The target was the stage 0 sporulation protein A homolog from Bacillota.

Target sequence: MIIVLDDHPIAREGLEAIIKMYKPQEDIVQAGTVEEAISIMETKKPDMVFVDINLGKESGFDFLEWLHSKKSEVKVLMITSSSSESDFLHARALGVDAYLLKDAFIDDIVYSLKVIERGGKFYSSDLVDQMGQLSEEEKLLETLTKRELEVLFFLNQGYSNAKIGEALFVSEGTVKKHISNLLGKLGLENRMEAGLFSSRNSEKLELMIQFGEETIREFSS

Starting minibinder sequence: SYMKRRYVNFLMILFEIFEGAHGATPEEKREMLKRLIRFLQAIIKEYPDPDLEPFLEYLKELKEMYN

Predicted complex (target, then binder):
Amino acid sequence: MIIVLDDHPIAREGLEAIIKMYKPQEDIVQAGTVEEAISIMETKKPDMVFVDINLGKESGFDFLEWLHSKKSEVKVLMITSSSSESDFLHARALGVDAYLLKDAFIDDIVYSLKVIERGGKFYSSDLVDQMGQLSEEEKLLETLTKRELEVLFFLNQGYSNAKIGEALFVSEGTVKKHISNLLGKLGLENRMEAGLFSSRNSEKLELMIQFGEETIREFSS
Amino acid sequence: SYMKRRYVNFLMILFEIFEGAHGATPEEKREMLKRLIRFLQAIIKEYPDPDLEPFLEYLKELKEMYN
């Protein structure tokens, strides 16, 4: 049994028709809200959920975070209008099994179902190209010390060197040394570039600080 | 709009798949048409278009042929 969660009736009817083309015997239950999807999860045992990120007043991430908090093993296929790298990394951190853009062709949707059934993961090719660039930046982040990661995080927060020193219980001179070292490791020329790098990688950076190196290797691979 | 054209294109691809389903039973074809009708009805409700109404009636007539 599959749940289709989207706040647009056209999208739910279209997705049901596509899924039934591949799996004609599959029972499909449509949901227009996160609350409806949660109610179905609590009364039935779906094998898979299709989730749109943008649910009007709600986010598909609200449902995914609920699934994660329940340690659900349901397969998650996310179809979205969002090309945001931040949304992609968030979905990946929550362990979604597929991530597709809504402009994907029917063949891509059907192919993703086949991949998920075999225990694989499927992300659209445009997002894989973006991941290639982020993967290189993620490798650079792995070369930073814990202090350098913390300094880099505070640069995105707009902290001065003095304020960073206060937060980390180190001198302003020590902060300047950490900034100089991280610029060299990241191949960046100045503080403004470090701030942009930090902003672009903010979710990954927060995970590396909060969960340590082991958790980050798990998410990045 | 772009989204209307995209949904209509999906519908037309699904209809071509229906037409090519030579191994499907009459019951399977009827169920495929039922889903196409529901999808087209949802499109017309959101994006009213008099050019789509004749196609909706055609699908309904075609479904009756598989009774």
């Amino acid at each position: 049994m599959i749940i289709v969660l989207d706040d647009h009736p056209i999208a739910r009817e279209g997705l049901e028709a596509i899924i039934k083309m591949y799996k004609p015997q599959e029972d499909i239950v449509q949901a227009g809200t996160v609350e409806e999807a949660i109610s179905i999860m609590e009364t039935k045992k779906p094998d898979m959920v299709f989730v749109d990120i943008n649910l009007g007043k709600e986010s598909g991430f609200d449902f995914l975070e609920w699934l994660h908090s329940k340690k659900s093993e349901v397969k998650v296929l996310m179809i979205t209008s969002s090309s945001s790298e931040s949304d992609f990394l968030h979905a990946r951190a929550l362990g979604v099994d597929a991530y597709l853009l809504k402009d994907a062709f029917i063949d891509d949707i059907v192919y993703s179902l086949k991949v998920i059934e075999r225990g694989g993961k499927f992300y659209s090719s445009d997002l894989v190209d973006q991941m290639g660039q982020l993967s290189e930046e993620e490798k650079l982040l792995e070369t930073l010390t814990k202090r350098e990661l913390e300094v880099l995080f505070f640069l995105n927060q707009g902290y001065s060197n003095a304020k960073i020193g206060e937060a980390l219980f180190v001198s302003e001179g020590t902060v300047k040394k950490h900034i100089s070292n991280l610029l060299g490791k990241l191949g960046l020329e100045n503080r403004m570039e470090a701030g942009l790098f930090s902003s672009r990688n903010s979710e990954k950076l927060e995970l590396m600080i909060q969960f340590g190196e082991e958790t980050i290797r798990e998410f990045s691979s | 709009s772009y989204m209307k054209r995209r949904y209509v294109n999906f519908l037309m691809i699904l209809f071509e798949i229906f037409e090519g389903a030579h191994g499907a039973t009459p019951e399977e074809k009827r169920e495929m048409l039922k889903r196409l009708i529901r999808f087209l009805q949802a499109i017309i409700k959101e994006y009213p278009d008099p050019d789509l109404e004749p196609f909706l009636e055609y699908l309904k007539e075609l479904k009756e042929m598989y009774n």

Structures and binding effects alike were predicted from computer-built interfaces, not measured.

## Candidate 1: F10Q

As a result of F10Q, predicted affinity increased greatly. F10, on the binder's first helix, had rested against target I18 and I106, whereas glutamine kept only I106. On the second helix, binder R35 traded its closeness to the like-charged target K20 for a salt bridge with target E16, which binder R38 gave up. The aromatic ring may have been too bulky for the helices to settle well. This became the best design so far.

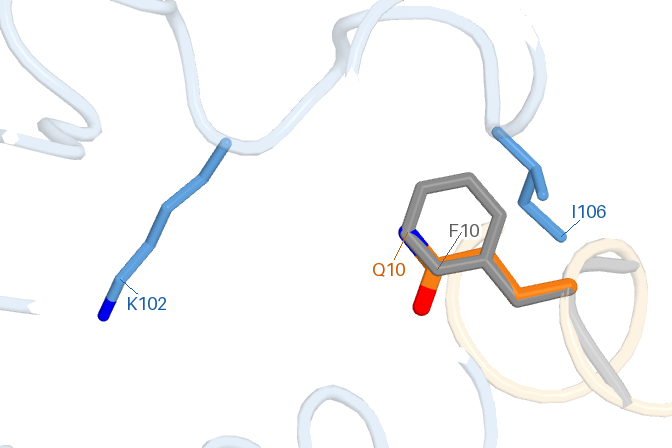
F10Q near target K102 and I106, with the old binder laid onto the new pose, the old side chain gray, the new one orange and target residues blue. Here and below, any dashes link polar atoms that lie close in one sampled model; some don't hold up in repeat predictions, and the text doesn't count them.

## Candidate 2: E31W/L36F/I43F

When E31W/L36F/I43F was applied, predicted binding weakened sharply, and the binder could not be placed reliably. Before these second-helix substitutions, E31 had formed a salt bridge with target K20, L36 had lain against target M21, and I43 had grazed target I10. Three larger rings may have crowded the interface or the binder's own core, but none could be blamed individually. The substitutions were dropped.

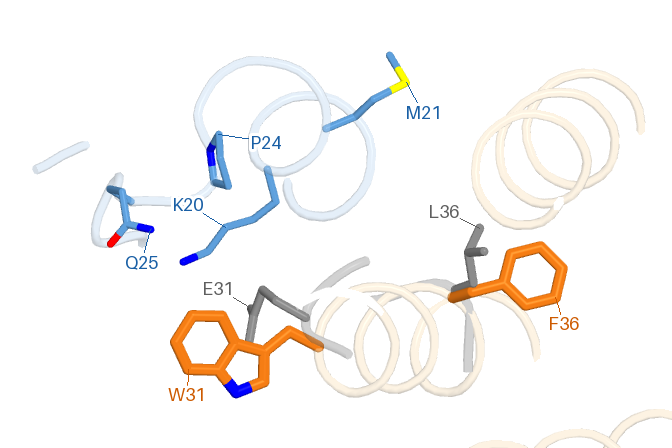
E31W and L36F beside target K20, M21, P24 and Q25.

## Candidate 3: S1H/F39K

Within the binder, the S1H/F39K change greatly decreased expected affinity for the target, leaving no dependable bound arrangement. S1, at the chain's tip, had had no lasting partner, but F39 on the second helix had covered target I10, E13 and G14. Glycine leaves a shallow hollow on a helix that a flat ring can fill, so exchanging that ring for a flexible, charged lysine was the likelier cause. Neither substitution was kept.

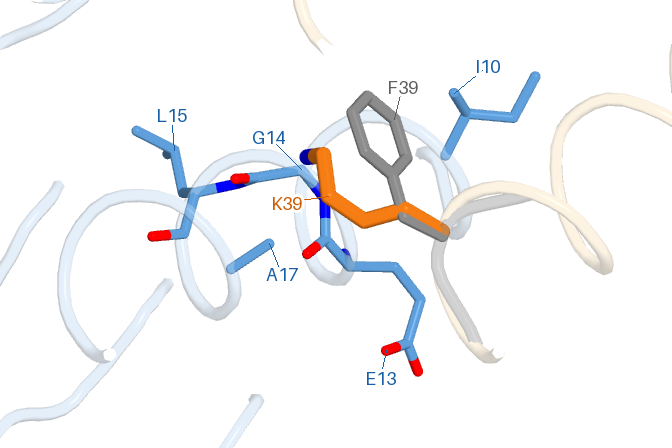
F39K laid onto the earlier design's pose, with target I10, E13, G14, L15 and A17.

## Candidate 4: Y7W/E31Y/I43F

With Y7W/E31Y/I43F made, the binder was predicted to bind far worse, and its position on the target became uncertain. Y7 on the first helix had leaned on target I10, which I43 touched lightly from the second, while E31 had paired with target K20. As in candidate 2, added bulk or the lost charge pair could have contributed, but the effects were not separated. The best design so far still carried only F10Q.

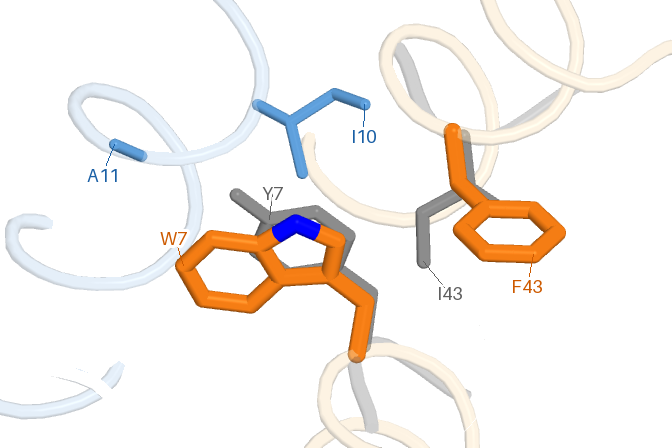
Y7W and I43F around target I10 and A11.

## Candidate 5: R5T/R6K/I43L

Predicted binding with R5T/R6K/I43L held about level. Position 5 on the first helix had no consistent partner as either residue. Its neighbor R6 had hydrogen-bonded to the backbone of target K102, and lysine bonded instead to the backbone of D103 and A104 in the same loop, suggesting that either long donor could serve. On the second helix, L43 met target I10 more fully than isoleucine had. With no net benefit, the set was not carried forward.

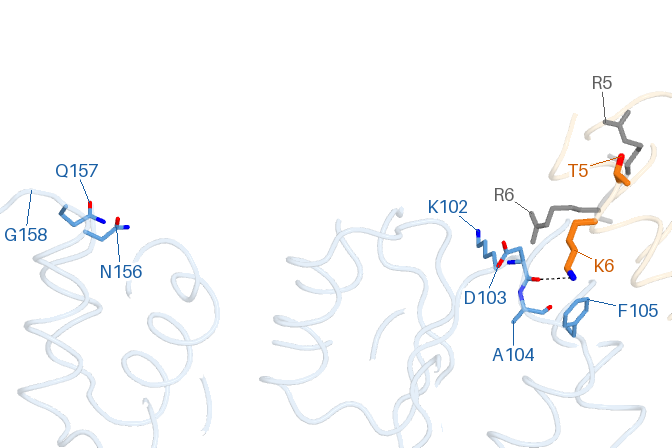
R6K and R5T with target residues including K102, D103, A104 and F105.

## Candidate 6: Q10Y/L36W/E46Y

As a result of Q10Y/L36W/E46Y, computed affinity decreased. Y10 left target I106 for A11, G14, L15, I18 and F105. On the second helix, W36 lost leucine's contact with target M21, while Y46 reached target P9 as well as I10. The whole binder shifted, so that its R6 gained a salt bridge with target D6 but its L14 came away from target I106. The new contacts apparently did not repay the displacement of the old ones, and the candidate was set aside.

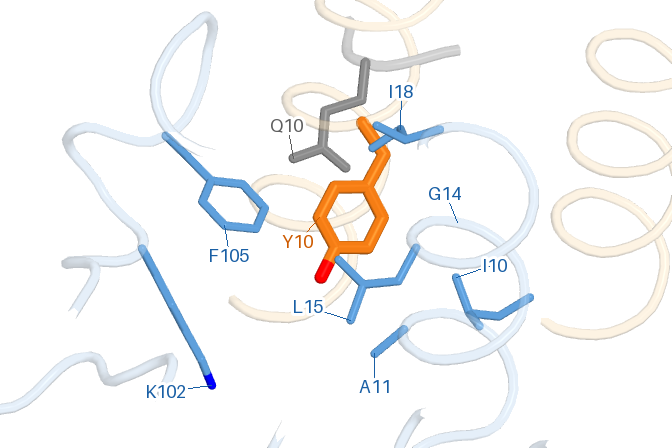
Q10Y among target residues including A11, G14, L15, I18 and F105.

## Candidate 7: Y2H

When Y2H was applied, modelled binding persisted almost unchanged. Y2, at the start of the first helix, had only brushed target D103, and histidine found no regular partner. Elsewhere, binder E28 came to rest on target P24. Position 2 seemed peripheral, and the tyrosine stayed.

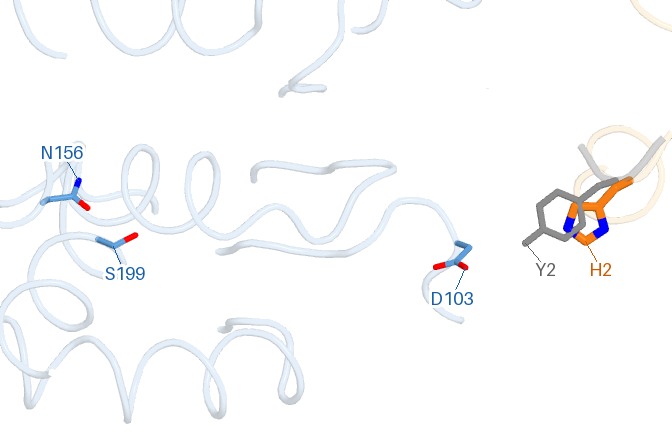
Y2H with target D103, N156 and S199.

## Candidate 8: Q10R/L14F/I17F

The Q10R/L14F/I17F change greatly decreased the binder's predicted affinity, and no trustworthy complex emerged. Along the first helix, Q10 had touched target I106, L14 had nestled among target A17, I18, M21 and I106, and I17 had just reached M21. This hydrophobic patch may have lacked room for two rings, or tolerated a nearby arginine poorly. All three substitutions were discarded.

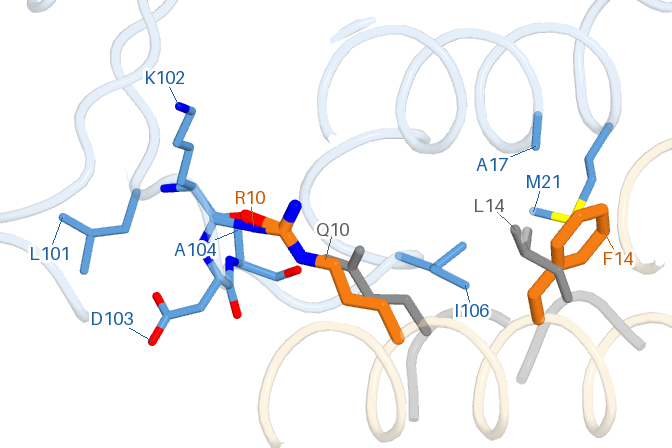
L14F and Q10R with target residues including A17, M21, K102 and I106.

## Candidate 9: E27S/R35Q

Once E27S/R35Q was made, the binder was expected to bind better. Both positions lay on the second helix, but position 27 made no sustained contact before or after. Q35 stayed against target E16, A17 and K20, replacing arginine's salt bridge to E16 with a hydrogen bond, and binder R38 regained its own bridge to E16. A neutral residue plausibly suited a site so near target K20 and binder R38, although R35Q was not tested alone. Both substitutions joined F10Q in the best design so far.

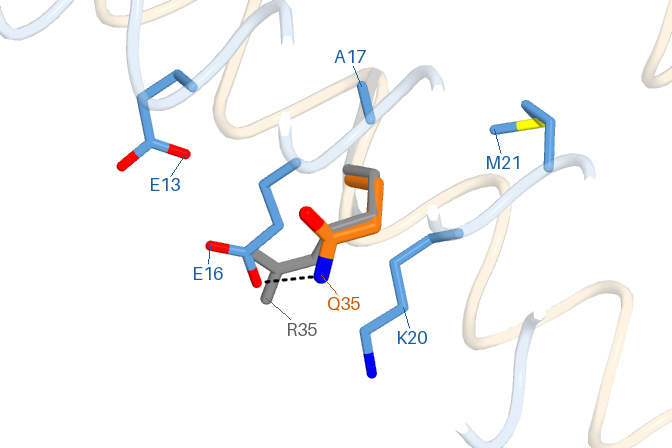
R35Q facing target E13, E16, A17, K20 and M21.

## Candidate 10: I13E

Predicted binding with I13E improved. On the first helix, glutamate lay against target I106 as isoleucine had, presumably through the nonpolar part of its side chain. It also brought a negative charge close to target D107, which would ordinarily be unfavorable. The contacts did not explain the gain. I13E was carried forward.

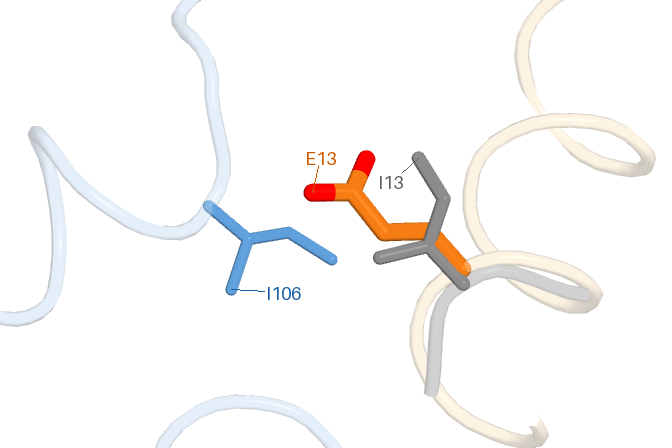
I13E beside target I106.

## Candidate 11: F39D

As a result of F39D, computed affinity fell steeply, and the binder no longer had a credible placement. F39 had spread across target I10, E13, G14 and A17. Aspartate probably covered too little of that surface while putting a negative charge beside target E13. This single substitution supported the suspicion from candidate 3 that the ring mattered, and F39 was retained.

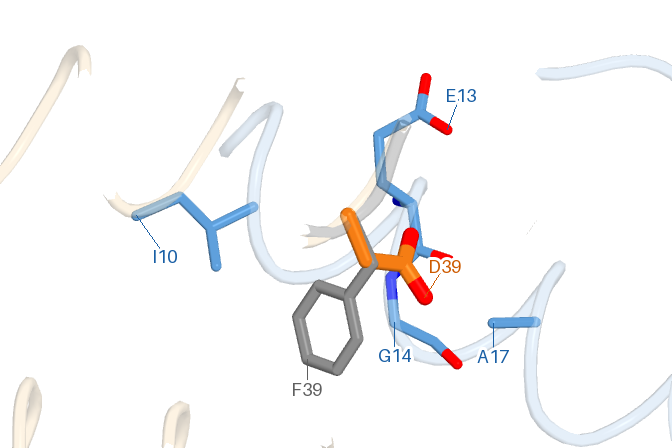
F39D laid onto the earlier design's pose, with target I10, E13, G14 and A17.

## Candidate 12: E31R

When E31R was applied, the predicted hold on the target weakened. The salt bridge to target K20 disappeared, and arginine merely skimmed target Q25. The binder shifted, separating its E28 from target P24 and its F39 from target A17, though its R6 gained a hydrogen bond to the backbone of target D103. Repulsion from K20 was a reasonable explanation, and the substitution was not kept.

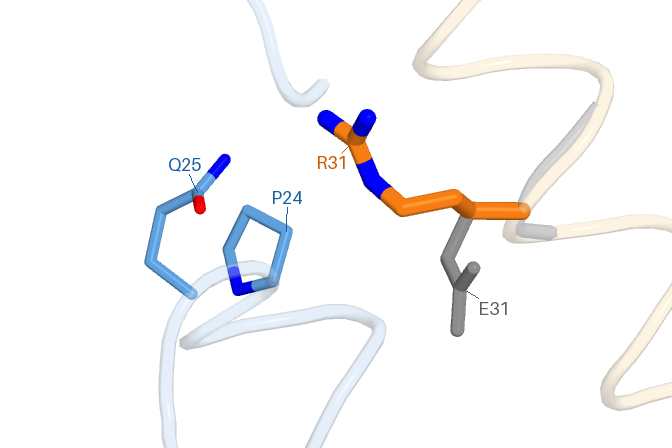
E31R near target P24 and Q25, with the old binder laid onto the new pose.

## Candidate 13: Q10K/Q35R

Within the binder, Q10K/Q35R caused a large drop in modelled affinity. K10 still touched target I106. R35 reclaimed the salt bridge with target E16 while binder R38 lost it, reversing the exchange in candidate 9. Binder L14 gained target M21, but E28 and F39 lost target P24 and A17, respectively. Competition between the arginines, or a positive charge at position 10 near target K102, might have been responsible. Both glutamines stayed.

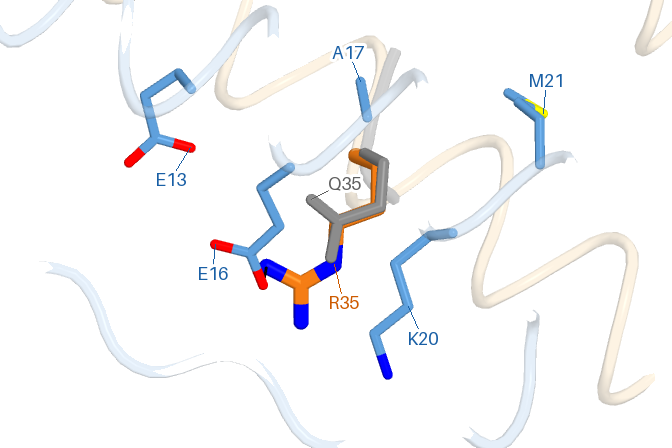
Q35R opposite target E13, E16, A17, K20 and M21.

## Candidate 14: E31I/Q35A/E46I

With E31I/Q35A/E46I made, the binder was predicted to bind better. Along the second helix, I31 replaced the salt bridge to target K20 with packing against K20 and P24. A35 gave up target E16 but remained against A17 and K20, and I46 met target I10, as glutamate had. Nonpolar side chains may have matched these surfaces at a lower cost in shedding water, though no single substitution could be credited. All three entered the best design so far.

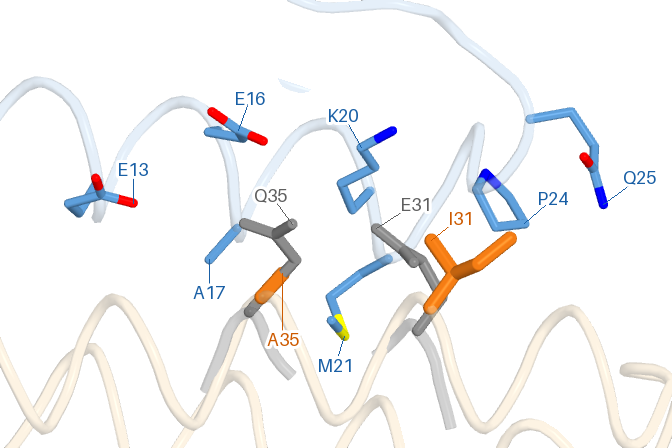
Q35A and E31I with target residues including E16, A17, K20 and P24.

## Candidate 15: S27A/I31E

Expected binding with S27A/I31E held roughly steady. A27 made a glancing contact with target Q25, where serine had had no stable partner, and binder E28 also reached Q25. E31 restored the salt bridge with target K20 while keeping contact with P24. Charge pairing and nonpolar packing thus appeared comparable at position 31. The pair was not adopted.

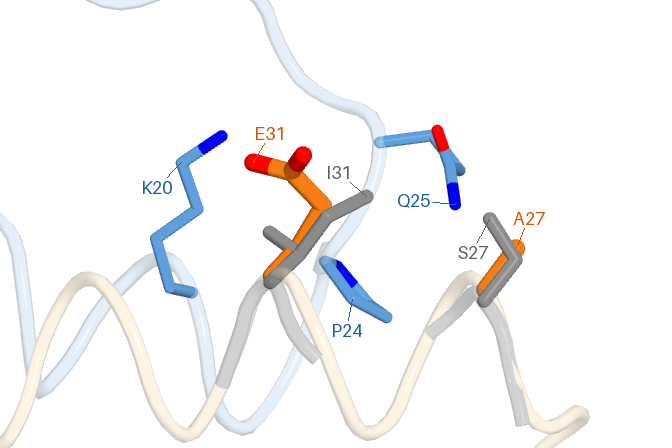
I31E and S27A beside target K20, P24 and Q25.

## The overall best design

Candidate 14 ranked highest. It differed from the start by F10Q/I13E/E27S/E31I/R35A/E46I and was predicted to bind far better, with a confidently modelled interface.

Final sequence: SYMKRRYVNQLMELFEIFEGAHGATPSEKRIMLKALIRFLQAIIKIYPDPDLEPFLEYLKELKEMYN

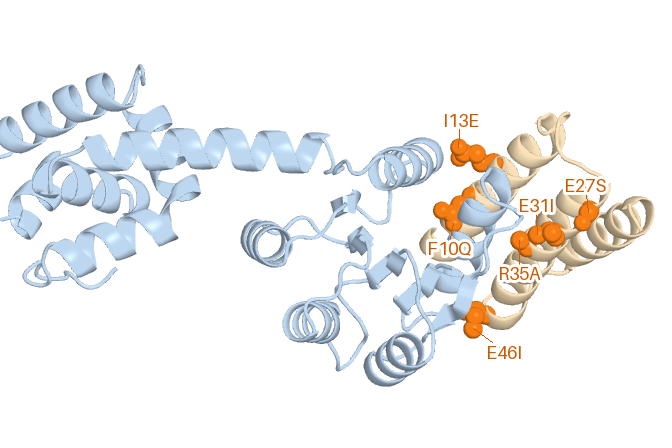
The whole final complex, with the target pale blue, the binder pale orange and side chains that differ from the start as orange spheres.

The predictions favored a binder that covered the target's nonpolar helical surface without overfilling it. On the binder, that meant an aromatic F39 over target I10, E13, G14 and A17, and an aliphatic L14 against target A17, I18 and I106. Binder Y7, A42, I46 and Y47 surrounded target I10, while binder I17, M32 and L36 met target M21. Polar links came from binder R38, paired with target E13 and E16, and from arginine or lysine at position 6, bonded to the backbone of the target loop around K102.

The better-ranked binders also had glutamine at position 10 and glutamate at 13 beside target I106, isoleucine or glutamate at 31 beside target K20, and a neutral alanine or glutamine at 35. The clearest choices to avoid were aspartate at 39, arginine at 31 and phenylalanine at 10. Less certainly, because the substitutions came in groups, the predictions disfavored positive charge at 10, 35 or 39 and the addition of several bulky rings at once.